Client: The target is a YlxR domain-containing protein from Actinomycetes: MVPVRTCIGSRRRASRSSLLRVVALSDGRVVADPKAVMPGRGAWLTPTVDAYDLAVKRRAFRRALRLDRDPDTSAVLDHIVGLPETTTERPDMTEQAERLMDN

The starting binder is a nanobody, numbered sequentially along its chain: QVQLVESGGGLVQAGGSLRLSCAASGLTFSTNSVGWFRQAPGKEREFVAAILWSGSTVYADSVKGRFTISRDNSKNTQYLQMNSLKPEDTAVYYCAAFEDSSGVTPRTRAYWGQGTQVTVSS

Backbone model:
Amino acid sequence: MVPVRTCIGSRRRASRSSLLRVVALSDGRVVADPKAVMPGRGAWLTPTVDAYDLAVKRRAFRRALRLDRDPDTSAVLDHIVGLPETTTERPDMTEQAERLMDN
Amino acid sequence: QVQLVESGGGLVQAGGSLRLSCAASGLTFSTNSVGWFRQAPGKEREFVAAILWSGSTVYADSVKGRFTISRDNSKNTQYLQMNSLKPEDTAVYYCAAFEDSSGVTPRTRAYWGQGTQVTVSS
Repeated sequence: MVPVRTCIGSRRRASRSSLLRVVALSDGRVVADPKAVMPGRGAWLTPTVDAYDLAVKRRAFRRALRLDRDPDTSAVLDHIVGLPETTTERPDMTEQAERLMDN
Repeated sequence: QVQLVESGGGLVQAGGSLRLSCAASGLTFSTNSVGWFRQAPGKEREFVAAILWSGSTVYADSVKGRFTISRDNSKNTQYLQMNSLKPEDTAVYYCAAFEDSSGVTPRTRAYWGQGTQVTVSS
């Protein structure tokens, strides 16, 4: 049996392991907690740009994290889109990889 | 086959401006979230700016008020206008586009350009 949570962006239920936990910091930022170990109140988000976009439009970060104002959520987007994913295409094989091949 | 090609990088004096362009083929910018990232030597790649599918824009704190992302759907091209440039903006700038996968476990697939160098001298 697998724990299930609701994505605050899409409002769909999914396994906890497929969702990204997000947590509000005391400085008004919301950050990713991919290992789900940070203290405090958390919320769950499908780790896609579209789910993030829905959460922003619906003001879901503020509501789910019980904040007085809309938080800065750019660190969550940075986490979702800034990490490389495993593909056959290698956008990170620029200068470093080409330099190694030349040697 | 998806290709993203950046242009507009170069050497600029601190306080100056540059406009980066990214043209896409094999993928339509108007139906996808798009953005810019940068990587300085010895540092991890960091987020700069994005236009989300809904039309919302997001900026890193370090560039807010100085950088503006836009796109021209008729040319399948996105732009990054960079004003009030600082030496710490020196990096390789990467154009990106994001496709959410369909299926049981939704994920974002990222497509990346080759990068364009921006160097800001003091």

Consultant: Every structure and binding effect here is a computational prediction, with no laboratory measurement behind it.

Client: The binder's F98, in CDR3, rests against target V49 and V81. With F98→K, does binding go up, go down or stay flat?

Consultant: Down, in the prediction, and the variant has no reliable pose. Lysine probably pays a price for bringing a charge between two hydrophobic valines. The starting design remains the reference.

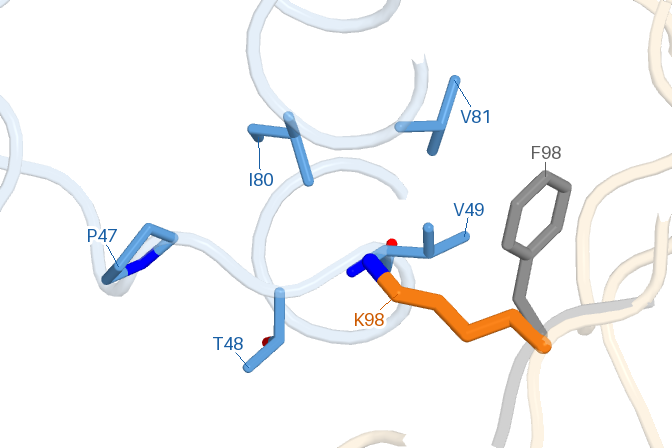
F98→K on the reference pose near target V49, I80 and V81, with the old side chain gray, the new one orange and the target blue. Dashes in these pictures mark polar contacts in a single prediction; only those that persist from model to model count as bonds in the text.

Client: Evaluate F98→Y/P106→A/R107→L/Y111→F, all in CDR3. Besides F98's valine contacts, P106 lies against target T46, R107 grazes T48, and Y111 has no steady partner. Better, worse or equivalent?

Consultant: A far worse binder, as modelled, with no convincing placement. Tyrosine's hydroxyl may suit the valines poorly, or losing proline may loosen the loop, but the four mutations cannot be separated.

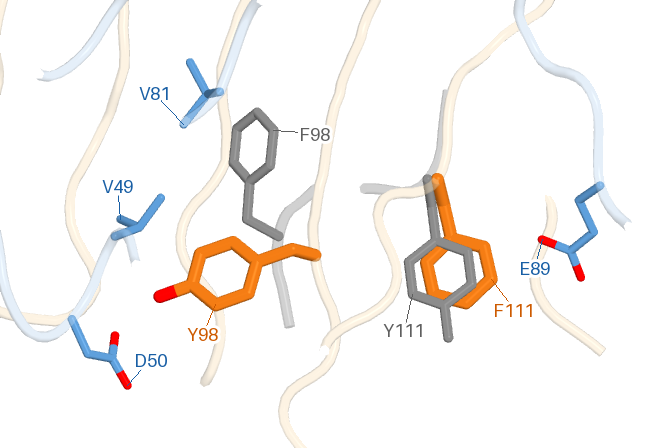
F98→Y and Y111→F on the reference pose, with target V49, D50, V81 and E89.

Client: A50 in CDR2 just brushes target L77. Is the binder improved by A50→L?

Consultant: It appears not; predicted binding worsens sharply, and the pose becomes uncertain. Leucine would seem a natural partner for L77, so the likely trouble is a lack of room.

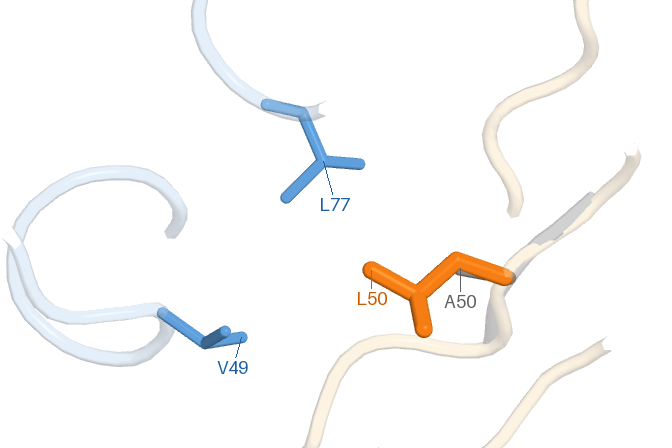
A50→L on the reference pose, with target V49 and L77.

Client: T108 in CDR3 sits against target V49 and hydrogen-bonds to its backbone. Does T108→H strengthen binding?

Consultant: No, binding is predicted to weaken, and no dependable pose emerges. Threonine offers a hydroxyl and a methyl at short reach, and a bulkier ring probably cannot fill both roles.

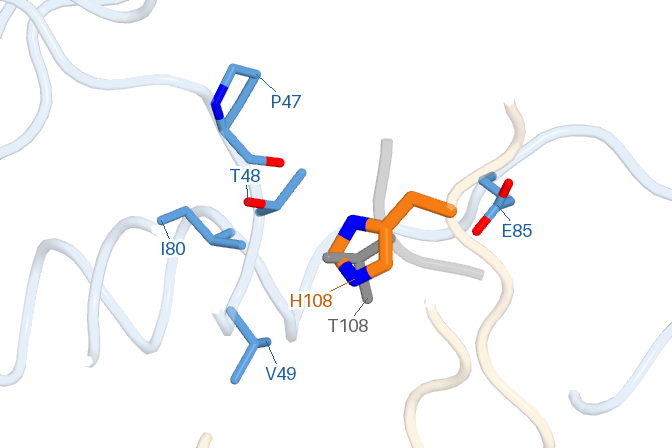
T108→H on the reference pose near target T48, V49 and I80.

Client: W53 in CDR2 makes a backbone hydrogen bond to target D53. Up, down or flat for W53→R?

Consultant: Predicted binding goes up. R53 keeps that bond, and it also lies against target D50 and forms a salt bridge with it. A positive charge plausibly suits this acidic stretch of helix. This variant becomes the reference.

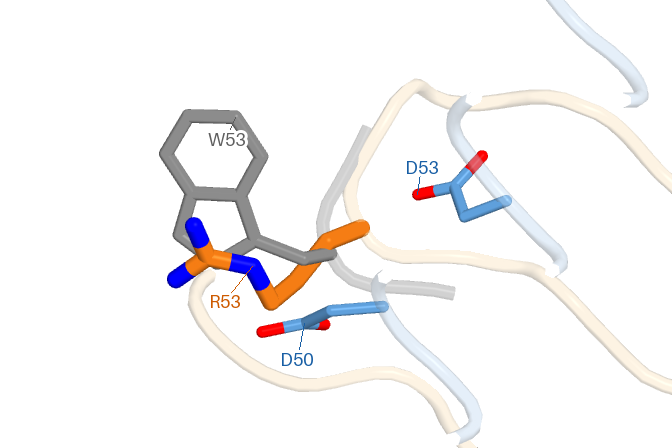
W53→R with target D50 and D53.

Client: S56 in CDR2 has only a glancing contact with target D53. How does S56→T rate?

Consultant: About equivalent in the prediction. Threonine grazes target V56 as well as D53, apparently too lightly to matter. The reference keeps serine.

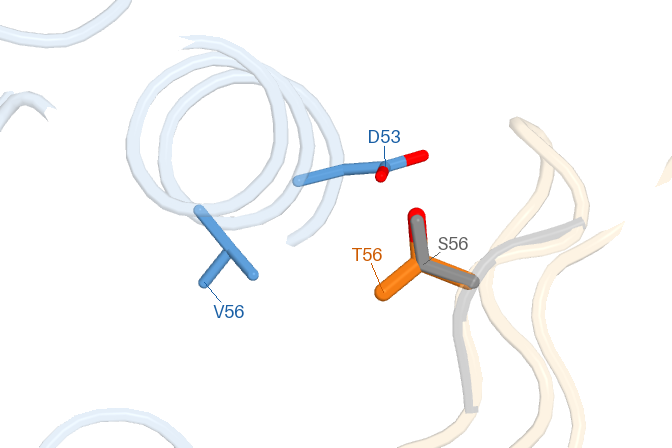
S56→T with target D53 and V56, the old binder overlaid on the new pose.

Client: Consider S54→R/V104→N/T105→Y/R109→G. S54 in CDR2 hydrogen-bonds to target D53 through both backbone and side chain. In CDR3, V104 has no steady contact, T105 skims target T87, and R109 forms a salt bridge with E85. Is that an improvement?

Consultant: It appears not; computed binding is far worse, with no trustworthy pose. The variant removes both the serine hydroxyl and the charge facing E85. Either loss could hurt, though neither is isolated here.

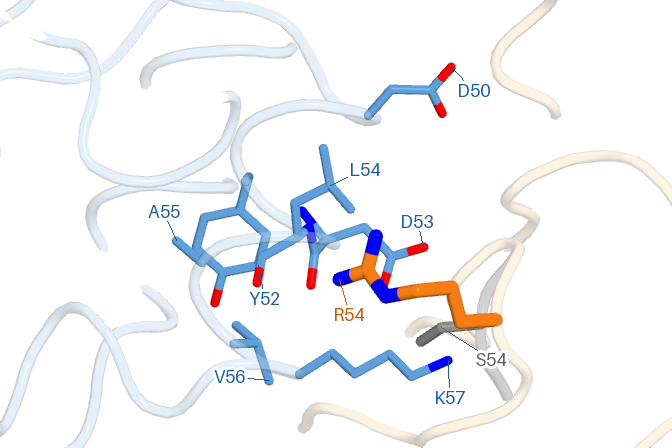
S54→R on the reference pose near target D53, V56 and K57.

Client: A110 in CDR3 only just reaches target E85. Does A110→V strengthen binding?

Consultant: Yes, the prediction is for stronger binding. V110 settles against target V81, and the binder's V58 gains contact with target Y52. The extra methyl groups probably cover more of the hydrophobic surface at V81. The reference now carries both R53 and V110.

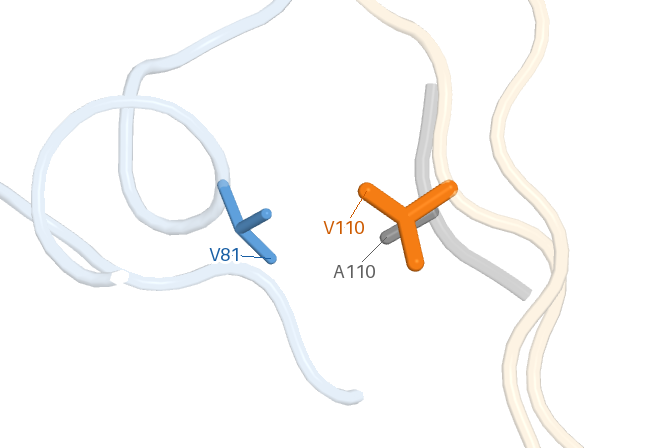
A110→V with target V81.

Client: Which way does binding move with R53→W/F98→Y/T105→I/R107→T? R53 bridges to target D50, F98 covers V49 and V81, T105 has no steady partner, and R107 now leans on E85.

Consultant: Far down, by prediction, and the pose shifts. W53 contacts target D53, but the D50 salt bridge is gone. Y98 still covers the valines, I105 finds no partner, and T107 merely brushes target T48. V58 also loses target Y52. Giving up the salt bridge probably contributes, though the other mutations may too.

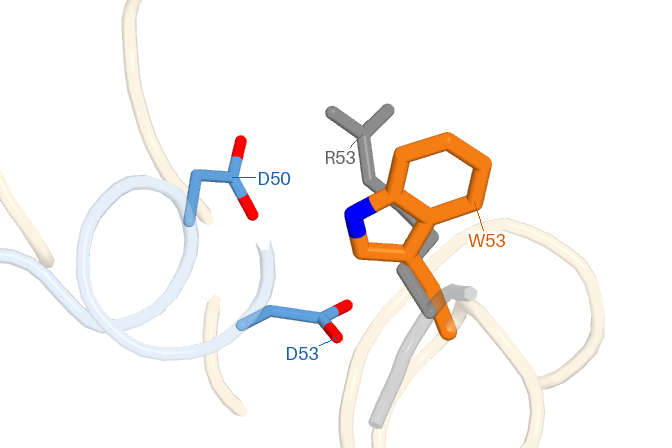
R53→W with target D50 and D53.

Client: Evaluate L52→R/S54→N/P106→A/T108→Y. L52 in CDR2 nestles against target Y52 and D53, S54 bonds to D53, P106 meets T46, and T108 holds the V49 backbone.

Consultant: A much worse binder is predicted, with no settled pose. Four contacting residues change together, so no one of them can be blamed. Tyrosine at 108 may repeat histidine's apparent problem of excess bulk.

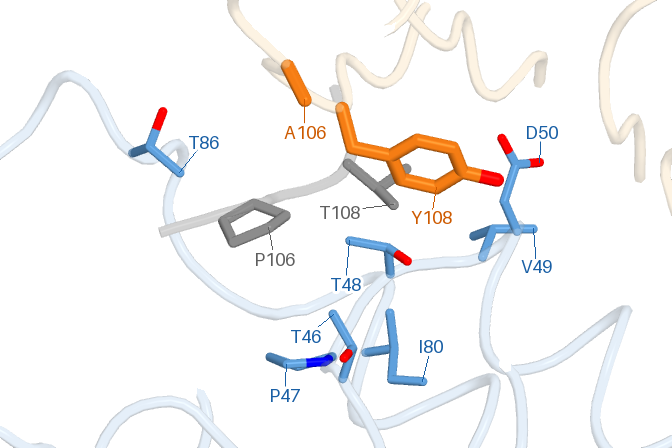
T108→Y and P106→A on the reference pose near target T46, T48 and V49.

Client: Does N32→K/R53→W/S102→G/T105→P improve the binder? N32 in CDR1 and S102 and T105 in CDR3 lack steady contacts, while R53 pairs with target D50.

Consultant: It appears not; modelled binding worsens. K32, G102 and P105 stay out of steady contact, and W53 keeps the backbone bond but has no salt bridge. L52 gains target V56, while framework W112 loses target V81. The missing bridge is the likeliest cause, given the earlier gain from arginine alone.

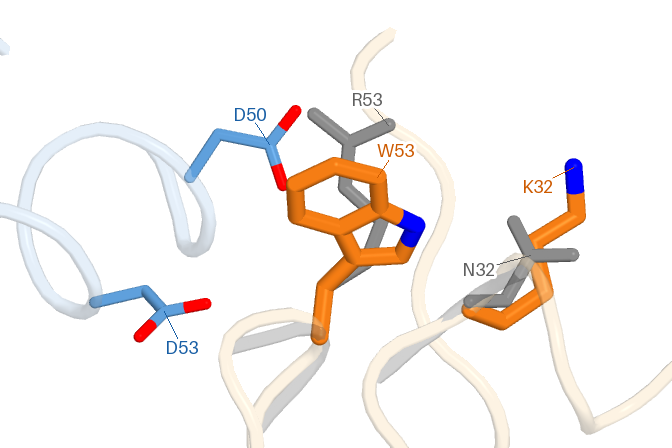
R53→W and N32→K with target D50 and D53.

Client: Y59 in CDR2 lightly touches target D72 and S74. Does Y59→R strengthen binding?

Consultant: No, predicted binding stays about the same. Arginine makes the same faint contacts and no salt bridge with D72, so it is probably too peripheral to help. The reference is unchanged.

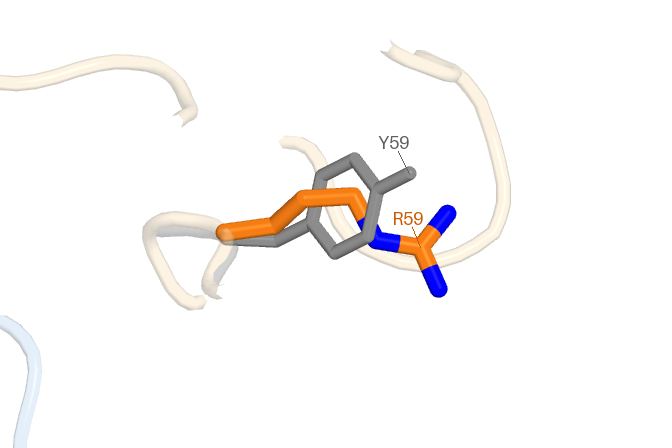
Y59→R, with no target residue near enough to be drawn.

Client: S33 in CDR1 skims target V49, D50 and D53. Is it up, down or flat with S33→K?

Consultant: Steeply down in the model. K33 presses against V49 and D50 and even forms a salt bridge with D50, but the pose shifts and V58 loses target Y52 and S74. The long side chain seems to win its charge pair at the expense of the wider fit.

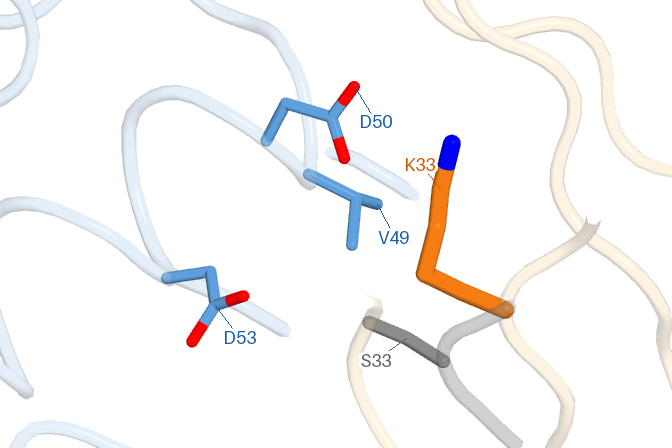
S33→K with target V49, D50 and D53.

Client: Take L52→S alone, replacing the leucine that lies against target Y52 and D53. Better, worse or equivalent?

Consultant: Far worse, as computed, and the binder has no clear pose. Serine is small and polar, so it probably leaves a gap where leucine covers the target's tyrosine.

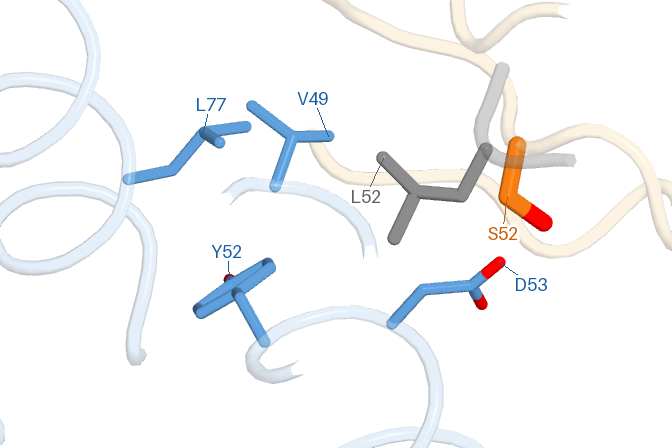
L52→S on the reference pose, with target V49, Y52, D53 and L77.

Client: D100 in CDR3 hydrogen-bonds to target T48 and the backbone of D50, though it also sits near D50's negative charge. Is the binder improved by D100→Y?

Consultant: It appears not; predicted binding falls heavily, and the placement is unreliable. Aspartate's hydrogen bonds at the start of this helix probably outweigh the repulsion, and tyrosine is likely too large to reproduce them.

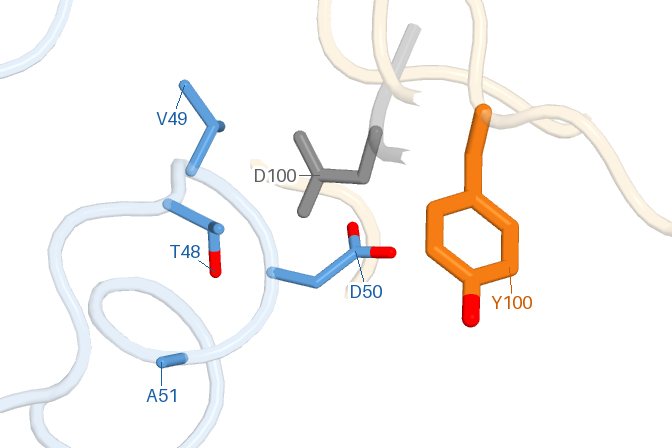
D100→Y on the reference pose, with target T48, V49, D50 and A51.

Client: R109 rests on target E85 and forms a salt bridge with it. Does R109→G, by itself, strengthen binding?

Consultant: No, binding is expected to get much weaker, with no credible pose. Glycine removes the charge and the packing, and may also make CDR3 floppier. This mutation could alone account for the drop in the earlier variant containing it.

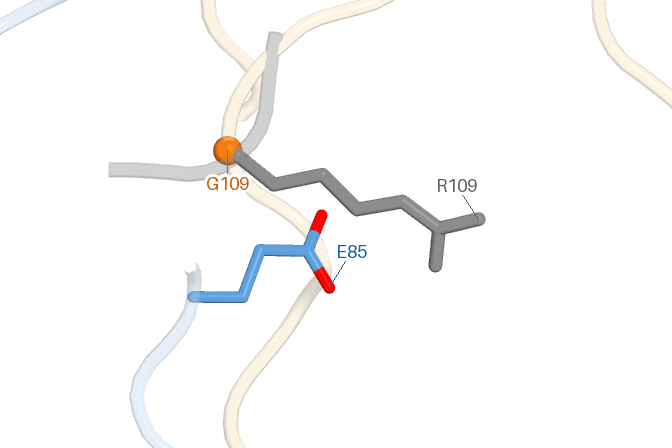
R109→G on the reference pose, with target E85.

Client: Up, down or flat for V58→I/F98→L/S102→P/V104→D? V58 in CDR2 contacts target Y52, S74 and L77, F98 covers V49 and V81, and S102 and V104 have no steady partners.

Consultant: Up, according to the prediction. I58 keeps valine's contacts and adds target V56, while L98 still covers both valines. P102 and D104 make no steady contact. Fuller hydrophobic packing at 58 is a plausible reason, but the credit belongs to the set. All four enter the reference.

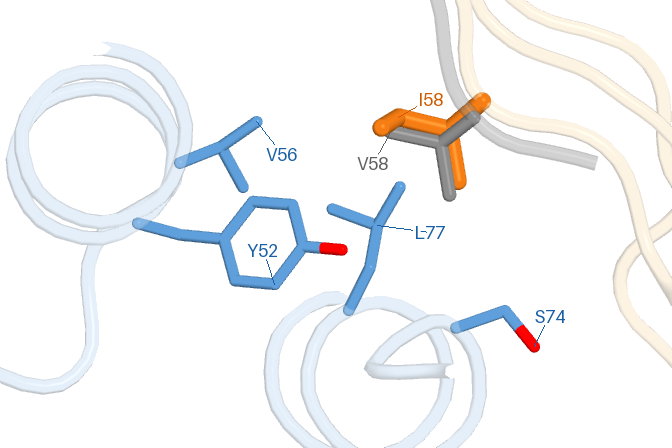
V58→I with target Y52, V56, S74 and L77.

Client: L52 still sits against target Y52 and D53. How do you rate L52→H?

Consultant: A worse binder, as predicted. H52 hydrogen-bonds to target D50 and D53 and touches V49, but leaves Y52, and the pose shifts. The binder's F47, S54 and S56 gain hydrogen bonds, while R53 and S54 lose their backbone bonds to D53. The new polar contacts apparently do not make up for leucine's fit.

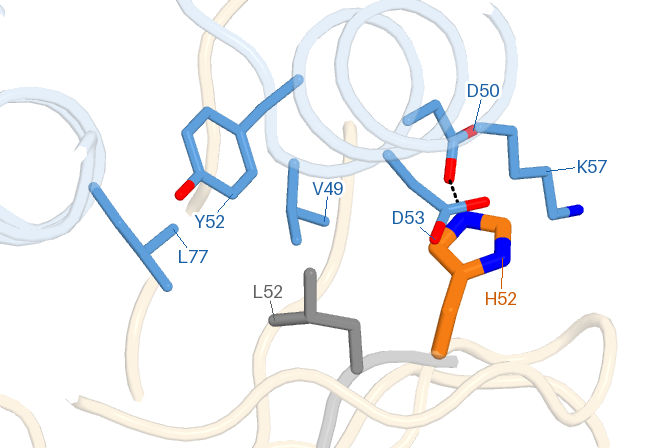
L52→H near target V49, D50, Y52 and D53.

Client: I58 lies among target Y52, V56, S74 and L77. Does I58→D improve the binder?

Consultant: It appears not; modelled binding worsens greatly, and no firm pose remains. Burying a carboxylate in this mostly hydrophobic patch is probably costly. The reference keeps isoleucine.

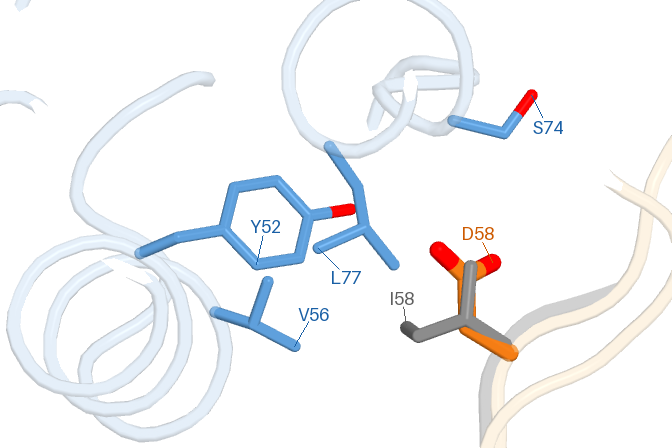
I58→D on the reference pose, with target Y52, V56, S74 and L77.

Client: Which design is best overall?

Consultant: The one carrying W53→R/V58→I/F98→L/S102→P/V104→D/A110→V. It is predicted to bind far better than the start, with a confidently modelled interface: QVQLVESGGGLVQAGGSLRLSCAASGLTFSTNSVGWFRQAPGKEREFVAAILRSGSTIYADSVKGRFTISRDNSKNTQYLQMNSLKPEDTAVYYCAALEDSPGDTPRTRVYWGQGTQVTVSS

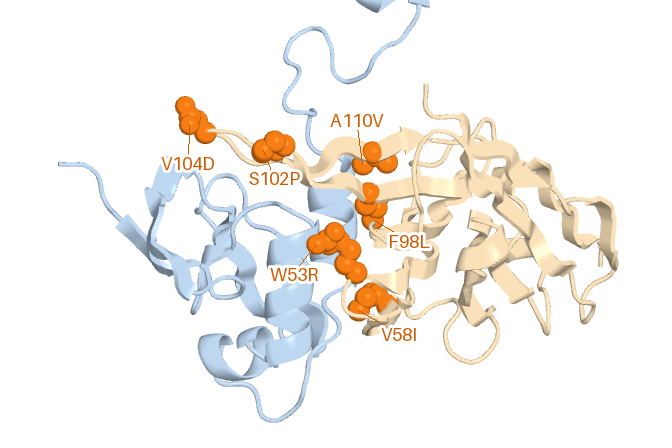
The whole final complex, with the target pale blue, the binder pale orange and the mutated side chains as orange spheres.

Client: What does this target want from a binder?

Consultant: The predictions favor hydrophobic cover on two neighboring patches. Target V49 and V81 take the binder's L98, with V110 and framework F37 and W112 also on V81. Target Y52, V56 and L77 take I58, supported by L52 on Y52 and framework F47 on L77.

Around those patches, they favor precisely placed polar groups: the binder's R53 paired with target D50, S54 bonded to D53, and the short side chains of D100 and T108 bonded to the T48 to D50 stretch. Arginine is also favored at 109, against target E85, although the final model shows packing there without the salt bridge.

They argue against charges at binder positions 58 and 98, polar replacements for L52, glycine at 109, and extra bulk at 33, 50, 100 and 108. The mutations tried at 56 and 59 make little difference. A new salt bridge or hydrogen bond looks worthwhile only when it preserves the pose and the packing already in place.